# A nanobody against an HPF/RaiA family protein, mutation by mutation

A phenylalanine on a target helix, met by three nanobody side chains at once, is the landmark of this binding site. The target is an HPF/RaiA family ribosome-associated protein from the DPANN group. Every structure and binding outcome here is computed rather than measured.

Target: MTIQLGDRIQLNNFNGLEPGELTILKKVIGNNANHFQDFTKLHLTLKEVHKTEKSQKYQIDAQLEIADKHYEAESTNFNLFFAINEVMDRLKSQIKE

Starting nanobody: EVQLLESGGGEVQPGGSLRLSCAASGFLFSEYLLSWYRQAPGKQREWVSTIIIEGYTIYAESVKGRFTISRDNAKNTLYLQMSSLRAEDTAVYYCAKNRGYRIFRPEYVDSWGQGTLVTVKP

Predicted complex (target, then binder):
Amino acid sequence: MTIQLGDRIQLNNFNGLEPGELTILKKVIGNNANHFQDFTKLHLTLKEVHKTEKSQKYQIDAQLEIADKHYEAESTNFNLFFAINEVMDRLKSQIKE
Amino acid sequence: EVQLLESGGGEVQPGGSLRLSCAASGFLFSEYLLSWYRQAPGKQREWVSTIIIEGYTIYAESVKGRFTISRDNAKNTLYLQMSSLRAEDTAVYYCAKNRGYRIFRPEYVDSWGQGTLVTVKP
């Protein structure tokens, strides 16, 4: 399932979030996306990995396009929101190179 | 074994302040959502605050602007700084480890502390 945050940001497989959680997610993504000048596409895909009876990790795969350049990163964490922050930081680092 | 040990509760006058602490062990403290809940006599346990990641905290409307959640990852300790306390804040306060990314309801908690009593005298 896909969620659109405006015309440029797409979230894949985030359909399990409740409205309050989605509000938090939008803030985390919005704050990070402010660092990407003139981007045309940001896609984030959520995967649940390393699942046990009591816990699971969340992998975030990110695709970013700026000025016809393509950047990709991934991060995995028990904390979904931390994984999002980490993947966004990894994209920021690639752009500066 | 997950352990969550609250402290810092007590009696206080209206308008007073208290700081609750929760010592945690048995899990990767920095890798989970952590919350405070409270339960007043005869009422359901209710969500108070959650720390999501560094810089992202959320609060129930009834405590917003008066309570501050924080954590010290080096000490594995969760805090709740309470100020401008009111009679309706009287409750047992529980430290909680969230199961996943779900928030706001007790069924999303996988581990609870024993609780610490906060009494605000009328």
């Amino acid at each position: 399932m896909t969620i659109q945050l405006g015309d440029r940001i797409q979230l894949n497989n985030f359909n399990g979030l409740e409205p309050g959680e989605l509000t938090i997610l939008k803030k985390v993504i919005g704050n990070n996306a402010n660092h990407f000048q003139d981007f045309t596409k940001l896609h984030l895909t959520l995967k649940e990995v390393h699942k046990t009876e009591k816990s699971q990790k969340y992998q975030i795969d990110a695709q970013l396009e700026i000025a016809d350049k393509h950047y990709e990163a991934e991060s995995t964490n028990f904390n979904l929101f931390f994984a999002i922050n980490e993947v966004m930081d990894r994209l920021k680092s690639q752009i500066k190179e | 074994e997950v352990q969550l040990l609250e402290s810092g509760g007590g009696e206080v006058q209206p308008g007073g302040s208290l700081r609750l602490s929760c010592a945690a062990s048995g899990f990767l403290f920095s890798e989970y959502l952590l919350s405070w809940y409270r339960q007043a006599p005869g009422k359901q346990r209710e969500w108070v605050s959650t720390i999501i990641i560094e810089g992202y905290t959320i609060y129930a409307e009834s405590v917003k602007g008066r309570f501050t959640i924080s954590r010290d990852n080096a000490k594995n300790t969760l805090y709740l700084q309470m100020s401008s306390l009111r009679a309706e804040d009287t409750a047992v306060y529980y430290c909680a480890k969230n199961r996943g990314y779900r928030i706001f309801r007790p069924e999303y908690v996988d581990s609870w502390g024993q609780g610490t009593l906060v009494t605000v005298k009328p």

Numbering is sequential along each chain, not by an antibody scheme. That phenylalanine is target F81, flanked by F78, N79 and F82, a patch covered by the binder's CDR1 and CDR2 loops. CDR3 reaches the target's acidic E18 and E21. Each round is compared with the reference, the best design so far.

## Round 1: R102G/F104Y

Q: After R102G/F104Y, how well does the nanobody bind?

A: Less well, the prediction says. Binder R102 forms salt bridges with target E18 and E21 and a hydrogen bond to the G16 backbone, while binder F104 rests on target G20. Glycine removes the charge and tyrosine adds a hydroxyl. The variant has no reliable pose, and either mutation could be responsible.

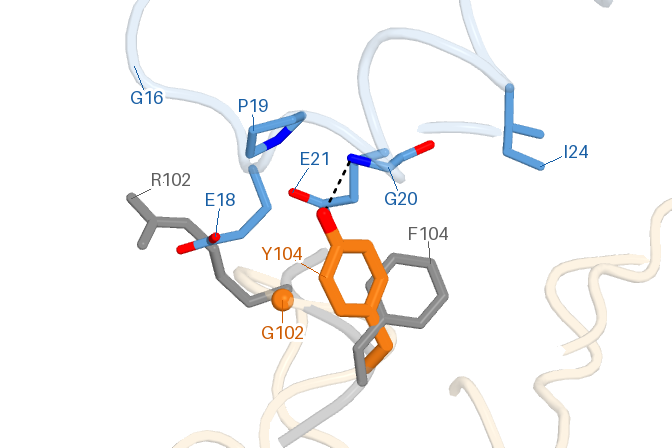
R102G/F104Y near target G16, E18, G20 and E21, with old side chains gray, new ones orange and target residues blue. Only one of the repeated predictions is pictured each time, with dashes for its possible hydrogen bonds; only those that persist from model to model count as bonds in the text.

## Round 2: Y32S/I52L

Q: How does Y32S/I52L change affinity?

A: It lowers predicted affinity. Binder Y32 lies against target F78, and binder I52 against target I24 and F81. Serine gives up an aromatic ring, and leucine moves a branch point. Either might loosen the packing, but the variant's placement is too uncertain to tell.

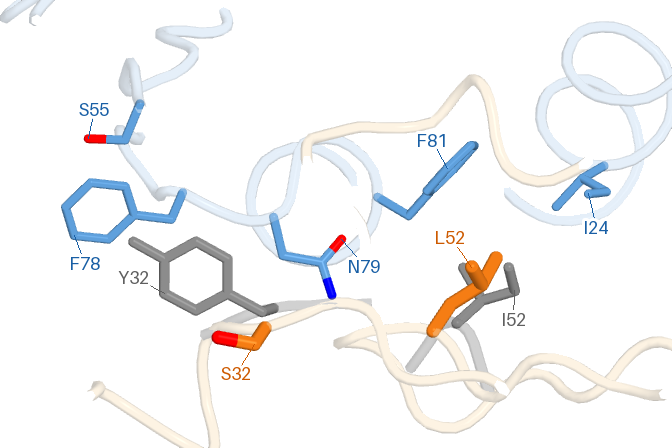
Y32S/I52L laid onto the reference pose, near target I24, F78, N79 and F81.

## Round 3: F104L/Y108G

Q: Is F104L/Y108G expected to keep, gain or lose binding?

A: It is expected to lose binding. The binder gives up the ring covering target G20 and the tyrosine that hydrogen-bonds to target E18. No dependable pose emerges, and the two effects cannot be separated.

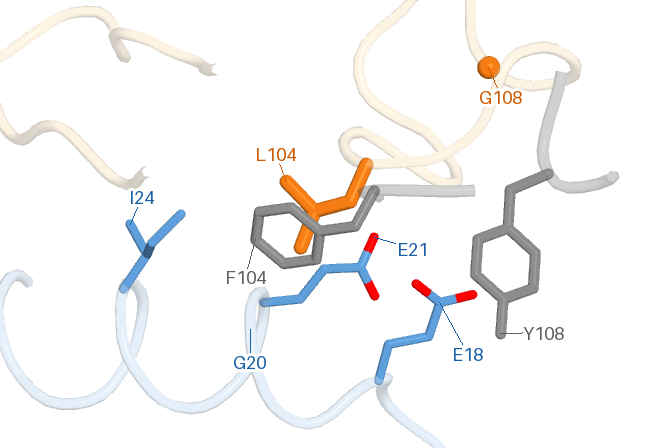
F104L/Y108G beside target E18, G20, E21 and I24.

## Round 4: Y56L

Q: What happens when the binder carries Y56L?

A: Predicted binding improves, and Y56L enters the reference. In CDR2, Y56 touches target K27 and V28 and hydrogen-bonds to target N31. Leucine keeps only the K27 contact, while binder Y101 gains one with target F81. Perhaps the smaller side chain lets the nanobody settle better, outweighing the lost hydrogen bond.

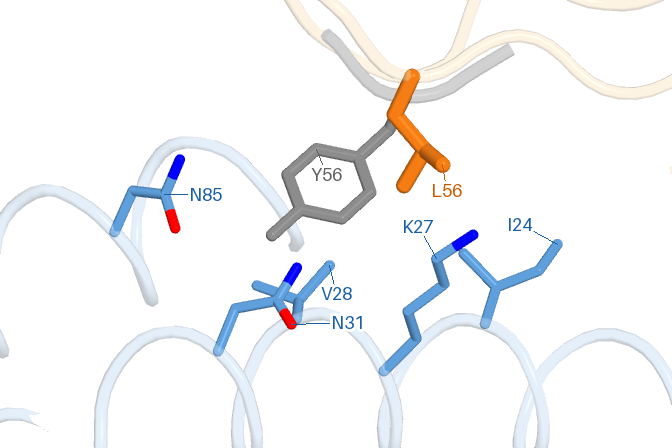
Y56L beside target K27, V28 and N31.

## Round 5: E31V

Q: Does E31V leave binding unchanged?

A: Yes, predicted binding is about level, so the reference keeps E31. This CDR1 glutamate makes a backbone-to-backbone hydrogen bond with target N79. Valine still has a backbone bond to N79 and adds contacts with target F78 and F82, while binder L28 also reaches F78. The extra packing brings no evident benefit.

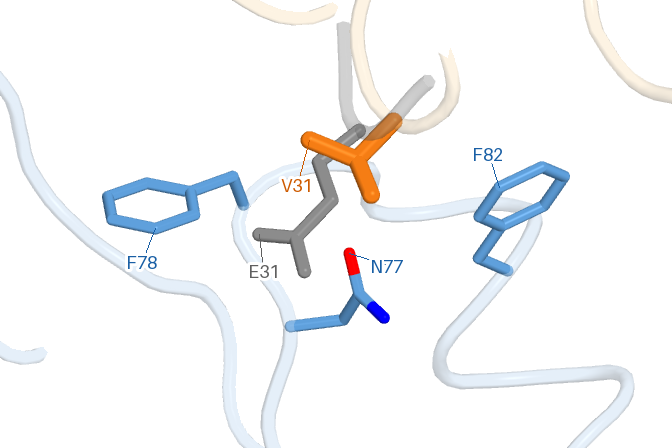
E31V beside target N77, F78 and F82.

## Round 6: E31Q

Q: Could E31Q boost binding?

A: Yes, it is predicted to, and E31Q joins Y56L in the reference. Glutamine makes the same backbone bond with target N79, so the contacts do not explain the gain. Shedding the charge while staying polar may suit this spot.

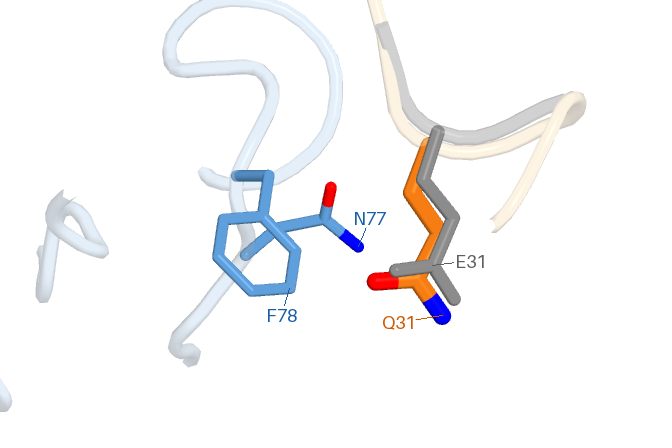
E31Q beside target N77 and F78.

## Round 7: I52L

Q: After I52L alone, how well does the nanobody bind?

A: Far less well, by prediction, and without a trustworthy pose. Binder I52 fits against target I24 and F81 and makes a backbone hydrogen bond to N79. Leucine is just as large and similarly hydrophobic, which suggests that shape matters here, particularly branching next to the backbone.

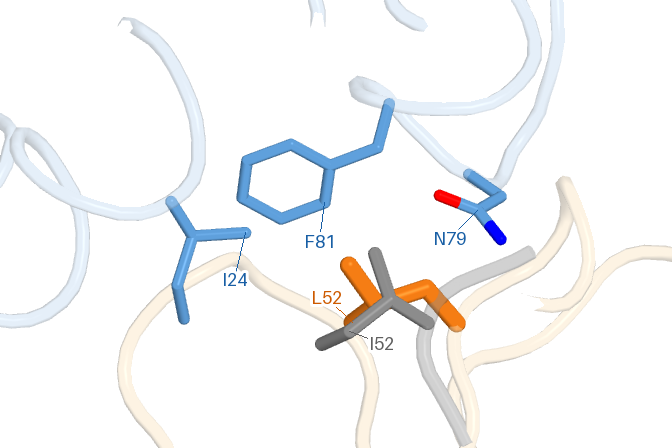
I52L laid onto the reference pose, near target I24, N79 and F81.

## Round 8: Y32N/G100I

Q: How does Y32N/G100I change affinity?

A: Computed affinity falls sharply. Asparagine removes the binder's ring from target F78, and isoleucine adds bulk in CDR3, where G100 only grazes target Y58. Lost packing and crowding are both plausible, but the variant cannot be placed reliably.

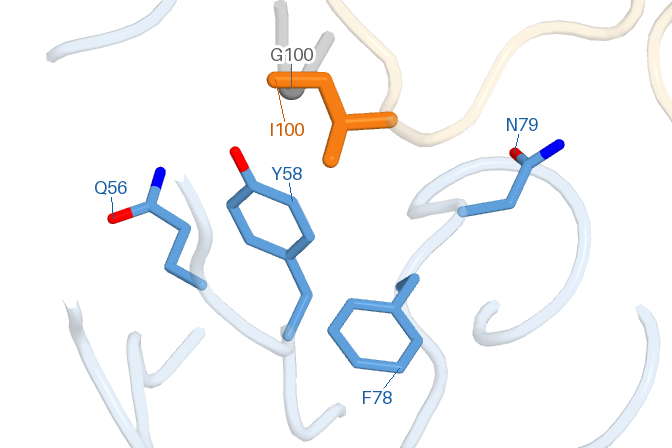
G100I beside target Q56, Y58, F78 and N79.

## Round 9: Y101H

Q: Should we expect Y101H to keep, gain or lose binding?

A: We should expect a large loss. Y101 in CDR3 nestles among target G16, L17, E21, Y58, L80 and F81. Histidine hydrogen-bonds to Y58 but leaves G16 and E21. Although binder L56 gains target V28, binder Y32 loses F78, and the backbone bonds from binder Q31 and I52 to N79 disappear. The smaller, more polar ring seems to unsettle the other loops too.

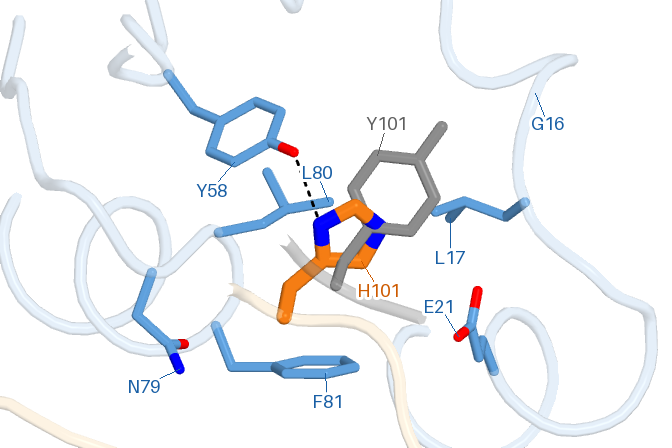
Y101H among target L17, E21, Y58, L80 and F81.

## Round 10: Q31E/Y101H

Q: What happens when the binder carries Q31E/Y101H?

A: Modelled binding deteriorates greatly. Binder H101 hydrogen-bonds to target E21 and Y58 but leaves G16 and L17. Binder E31 merely brushes target N79 and F82, and binder Y32, L33 and I52 lose contacts with F78 or N79. New hydrogen bonds apparently cannot repay these losses.

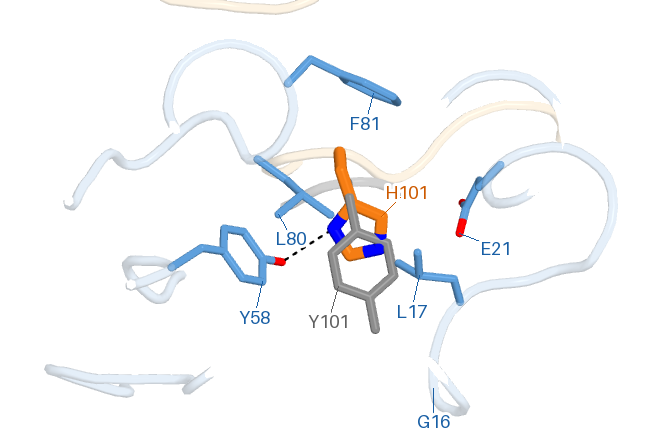
Y101H in the double mutant, among target L17, E21, Y58, L80 and F81.

## Round 11: I58L/Y101G

Q: Does I58L/Y101G leave binding unchanged?

A: No, predicted binding drops steeply, with no clear pose. Leucine reshapes binder I58, which leans on target I24, and glycine deletes the ring lying among target L17, Y58, L80 and F81. Round 9 makes the missing ring the likelier cause, though I58L is not tested alone.

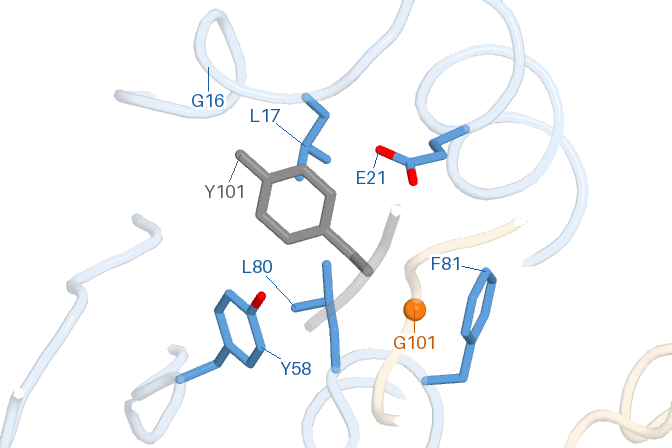
Y101G among target L17, E21, Y58, L80 and F81.

## Round 12: Q31M

Q: Could Q31M boost binding?

A: No, it is predicted to reduce binding greatly. Binder Q31's backbone bond to target N79 gives way to glancing contacts with N77, F78, N79 and F82. Binder R102 gains packing against target E21, but binder F104 loses target I24. Since valine is tolerated at position 31, hydrophobicity alone is an unlikely cause; the longer methionine may displace the backbone.

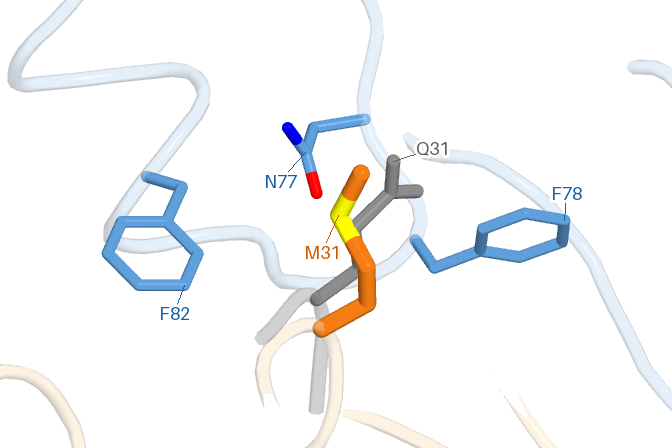
Q31M beside target N77, F78 and F82.

## Round 13: I52V/G55N

Q: After I52V/G55N, how well does the nanobody bind?

A: Better, the prediction says, and both mutations enter the reference. Binder V52 keeps isoleucine's contacts with target I24, F81 and N79. Unlike leucine, it also keeps the branch at the beta carbon, which may preserve the fit. Binder position 55 makes no lasting target contact before or after. The contacts leave the gain unexplained, and neither mutation can claim it alone.

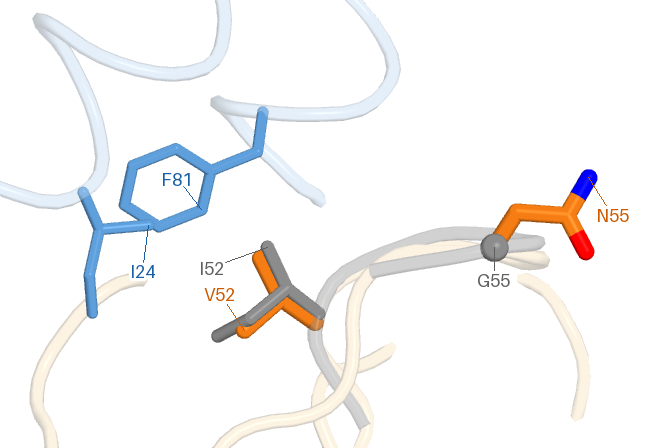
I52V/G55N with target I24 and F81.

## Round 14: L33N

Q: How does L33N change affinity?

A: It lowers predicted affinity a great deal. L33 in CDR1 presses against target N79 and F81, whereas asparagine only hydrogen-bonds to N79. Binder V52 loses its bond to N79, binder Q31 shifts from target F78 to F82, and binder L56 picks up target K27. A polar amide seems a poor substitute for hydrophobic cover on F81.

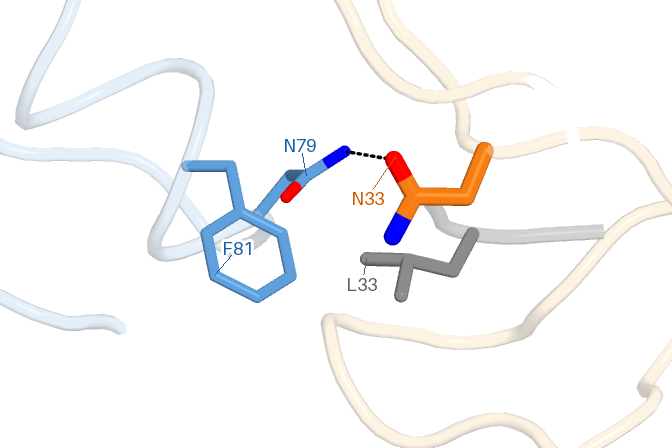
L33N beside target N79 and F81.

## Round 15: R102G

Q: Is R102G alone expected to keep, gain or lose binding?

A: A heavy loss is expected. The salt bridges to target E18 and E21 and the bond to G16 are replaced by a backbone bond to E21. Binder Y108 also lets go of E18, and binder Y101 of F81. New contacts from binder G100, I103 and F104 do not compensate, suggesting that this acidic patch needs a positive partner.

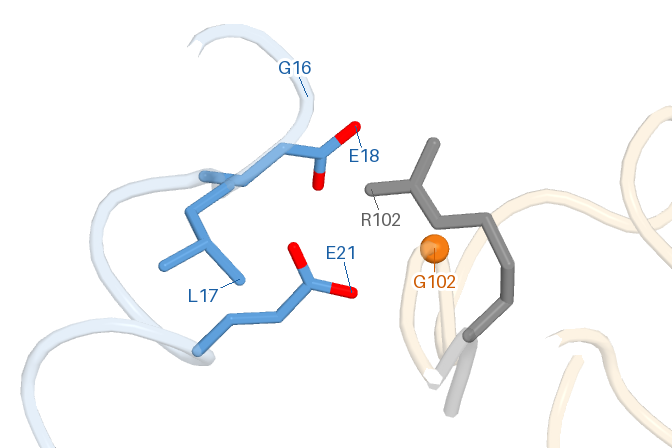
R102G beside target G16, L17, E18 and E21.

## Round 16: L56I/I103D

Q: What happens when the binder carries L56I/I103D?

A: Computed binding deteriorates severely, and the pose is uncertain. In the reference, binder L56 only skims target I24, K27 and V28, while binder I103 makes a backbone hydrogen bond to target E21. Aspartate there might repel the glutamate, but L56I could also contribute.

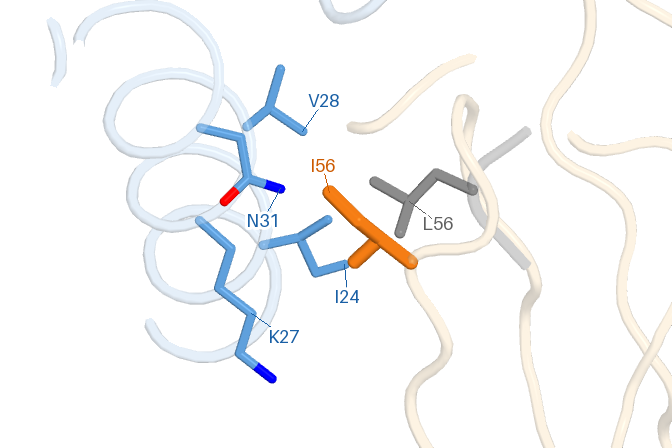
L56I beside target I24, K27, V28 and N31.

## Round 17: Y101L

Q: Does Y101L leave binding unchanged?

A: No, predicted binding is much weaker, with no convincing pose. Leucine is hydrophobic, but presumably lacks the reach and flat face that let the binder's tyrosine span target G16, L17, E21, Y58, L80 and F81.

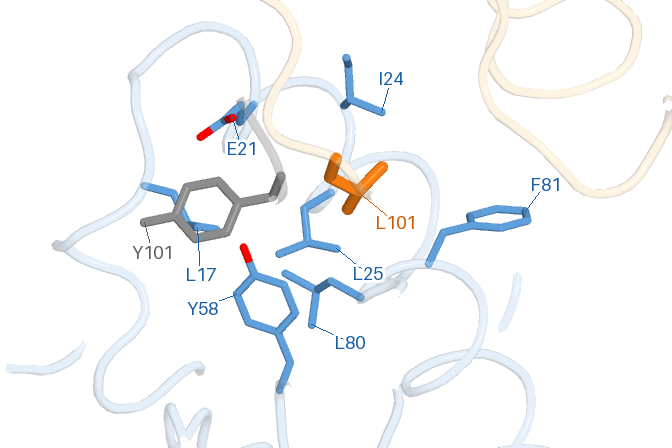
Y101L among target L17, E21, Y58, L80 and F81.

## Round 18: Y101Q

Q: Could Y101Q boost binding?

A: No, it is expected to reduce binding sharply, and its placement is unresolved. Glutamine can form hydrogen bonds but offers no ring to target L17, Y58, L80 and F81. Polarity alone appears no more sufficient here than hydrophobicity alone.

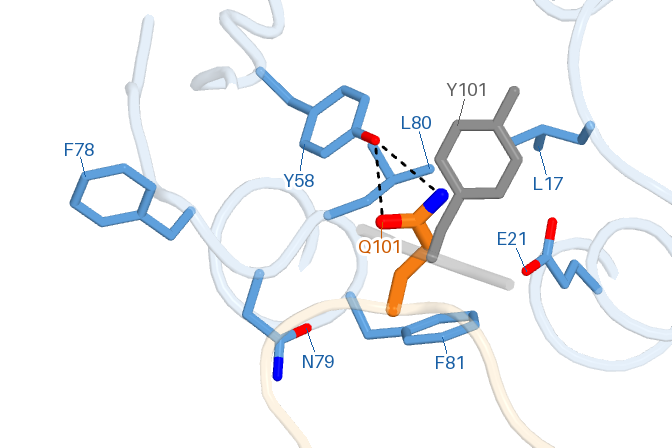
Y101Q among target L17, E21, Y58, L80 and F81.

## What this target wants from a binder

The best design of the series carries E31Q/I52V/G55N/Y56L. It is predicted to bind far better than the start, with a confidently modelled interface.

Final nanobody: EVQLLESGGGEVQPGGSLRLSCAASGFLFSQYLLSWYRQAPGKQREWVSTIVIENLTIYAESVKGRFTISRDNAKNTLYLQMSSLRAEDTAVYYCAKNRGYRIFRPEYVDSWGQGTLVTVKP

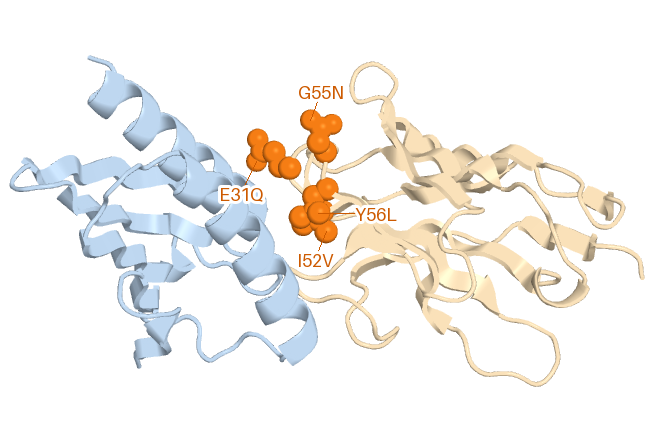
The final complex, with the target pale blue, the binder pale orange and side chains that differ from the start as orange spheres.

In CDR3, the predictions favor tyrosine at 101, among target L17, Y58, L80 and F81, and arginine at 102, facing target E18 and E21. Binder F104 and Y108 add supporting contacts, though they are changed only in double mutants.

Around target F78, N79 and F81, they favor a hydrophobic leucine at binder position 33, a beta-branched valine or isoleucine at 52, and glutamine at 31, with the backbone bonds to N79 intact. Binder L28, Y32, I53 and I58 complete the packing, and leucine is preferred to tyrosine at 56.

The predictions argue against replacing binder Y101, stripping the side chain from R102, or placing leucine at 52, asparagine at 33 or methionine at 31. Bulk at 100 and an acid at 103 are suspect, on paired evidence only. In this series, extra contacts or hydrogen bonds do not by themselves make a better predicted binder.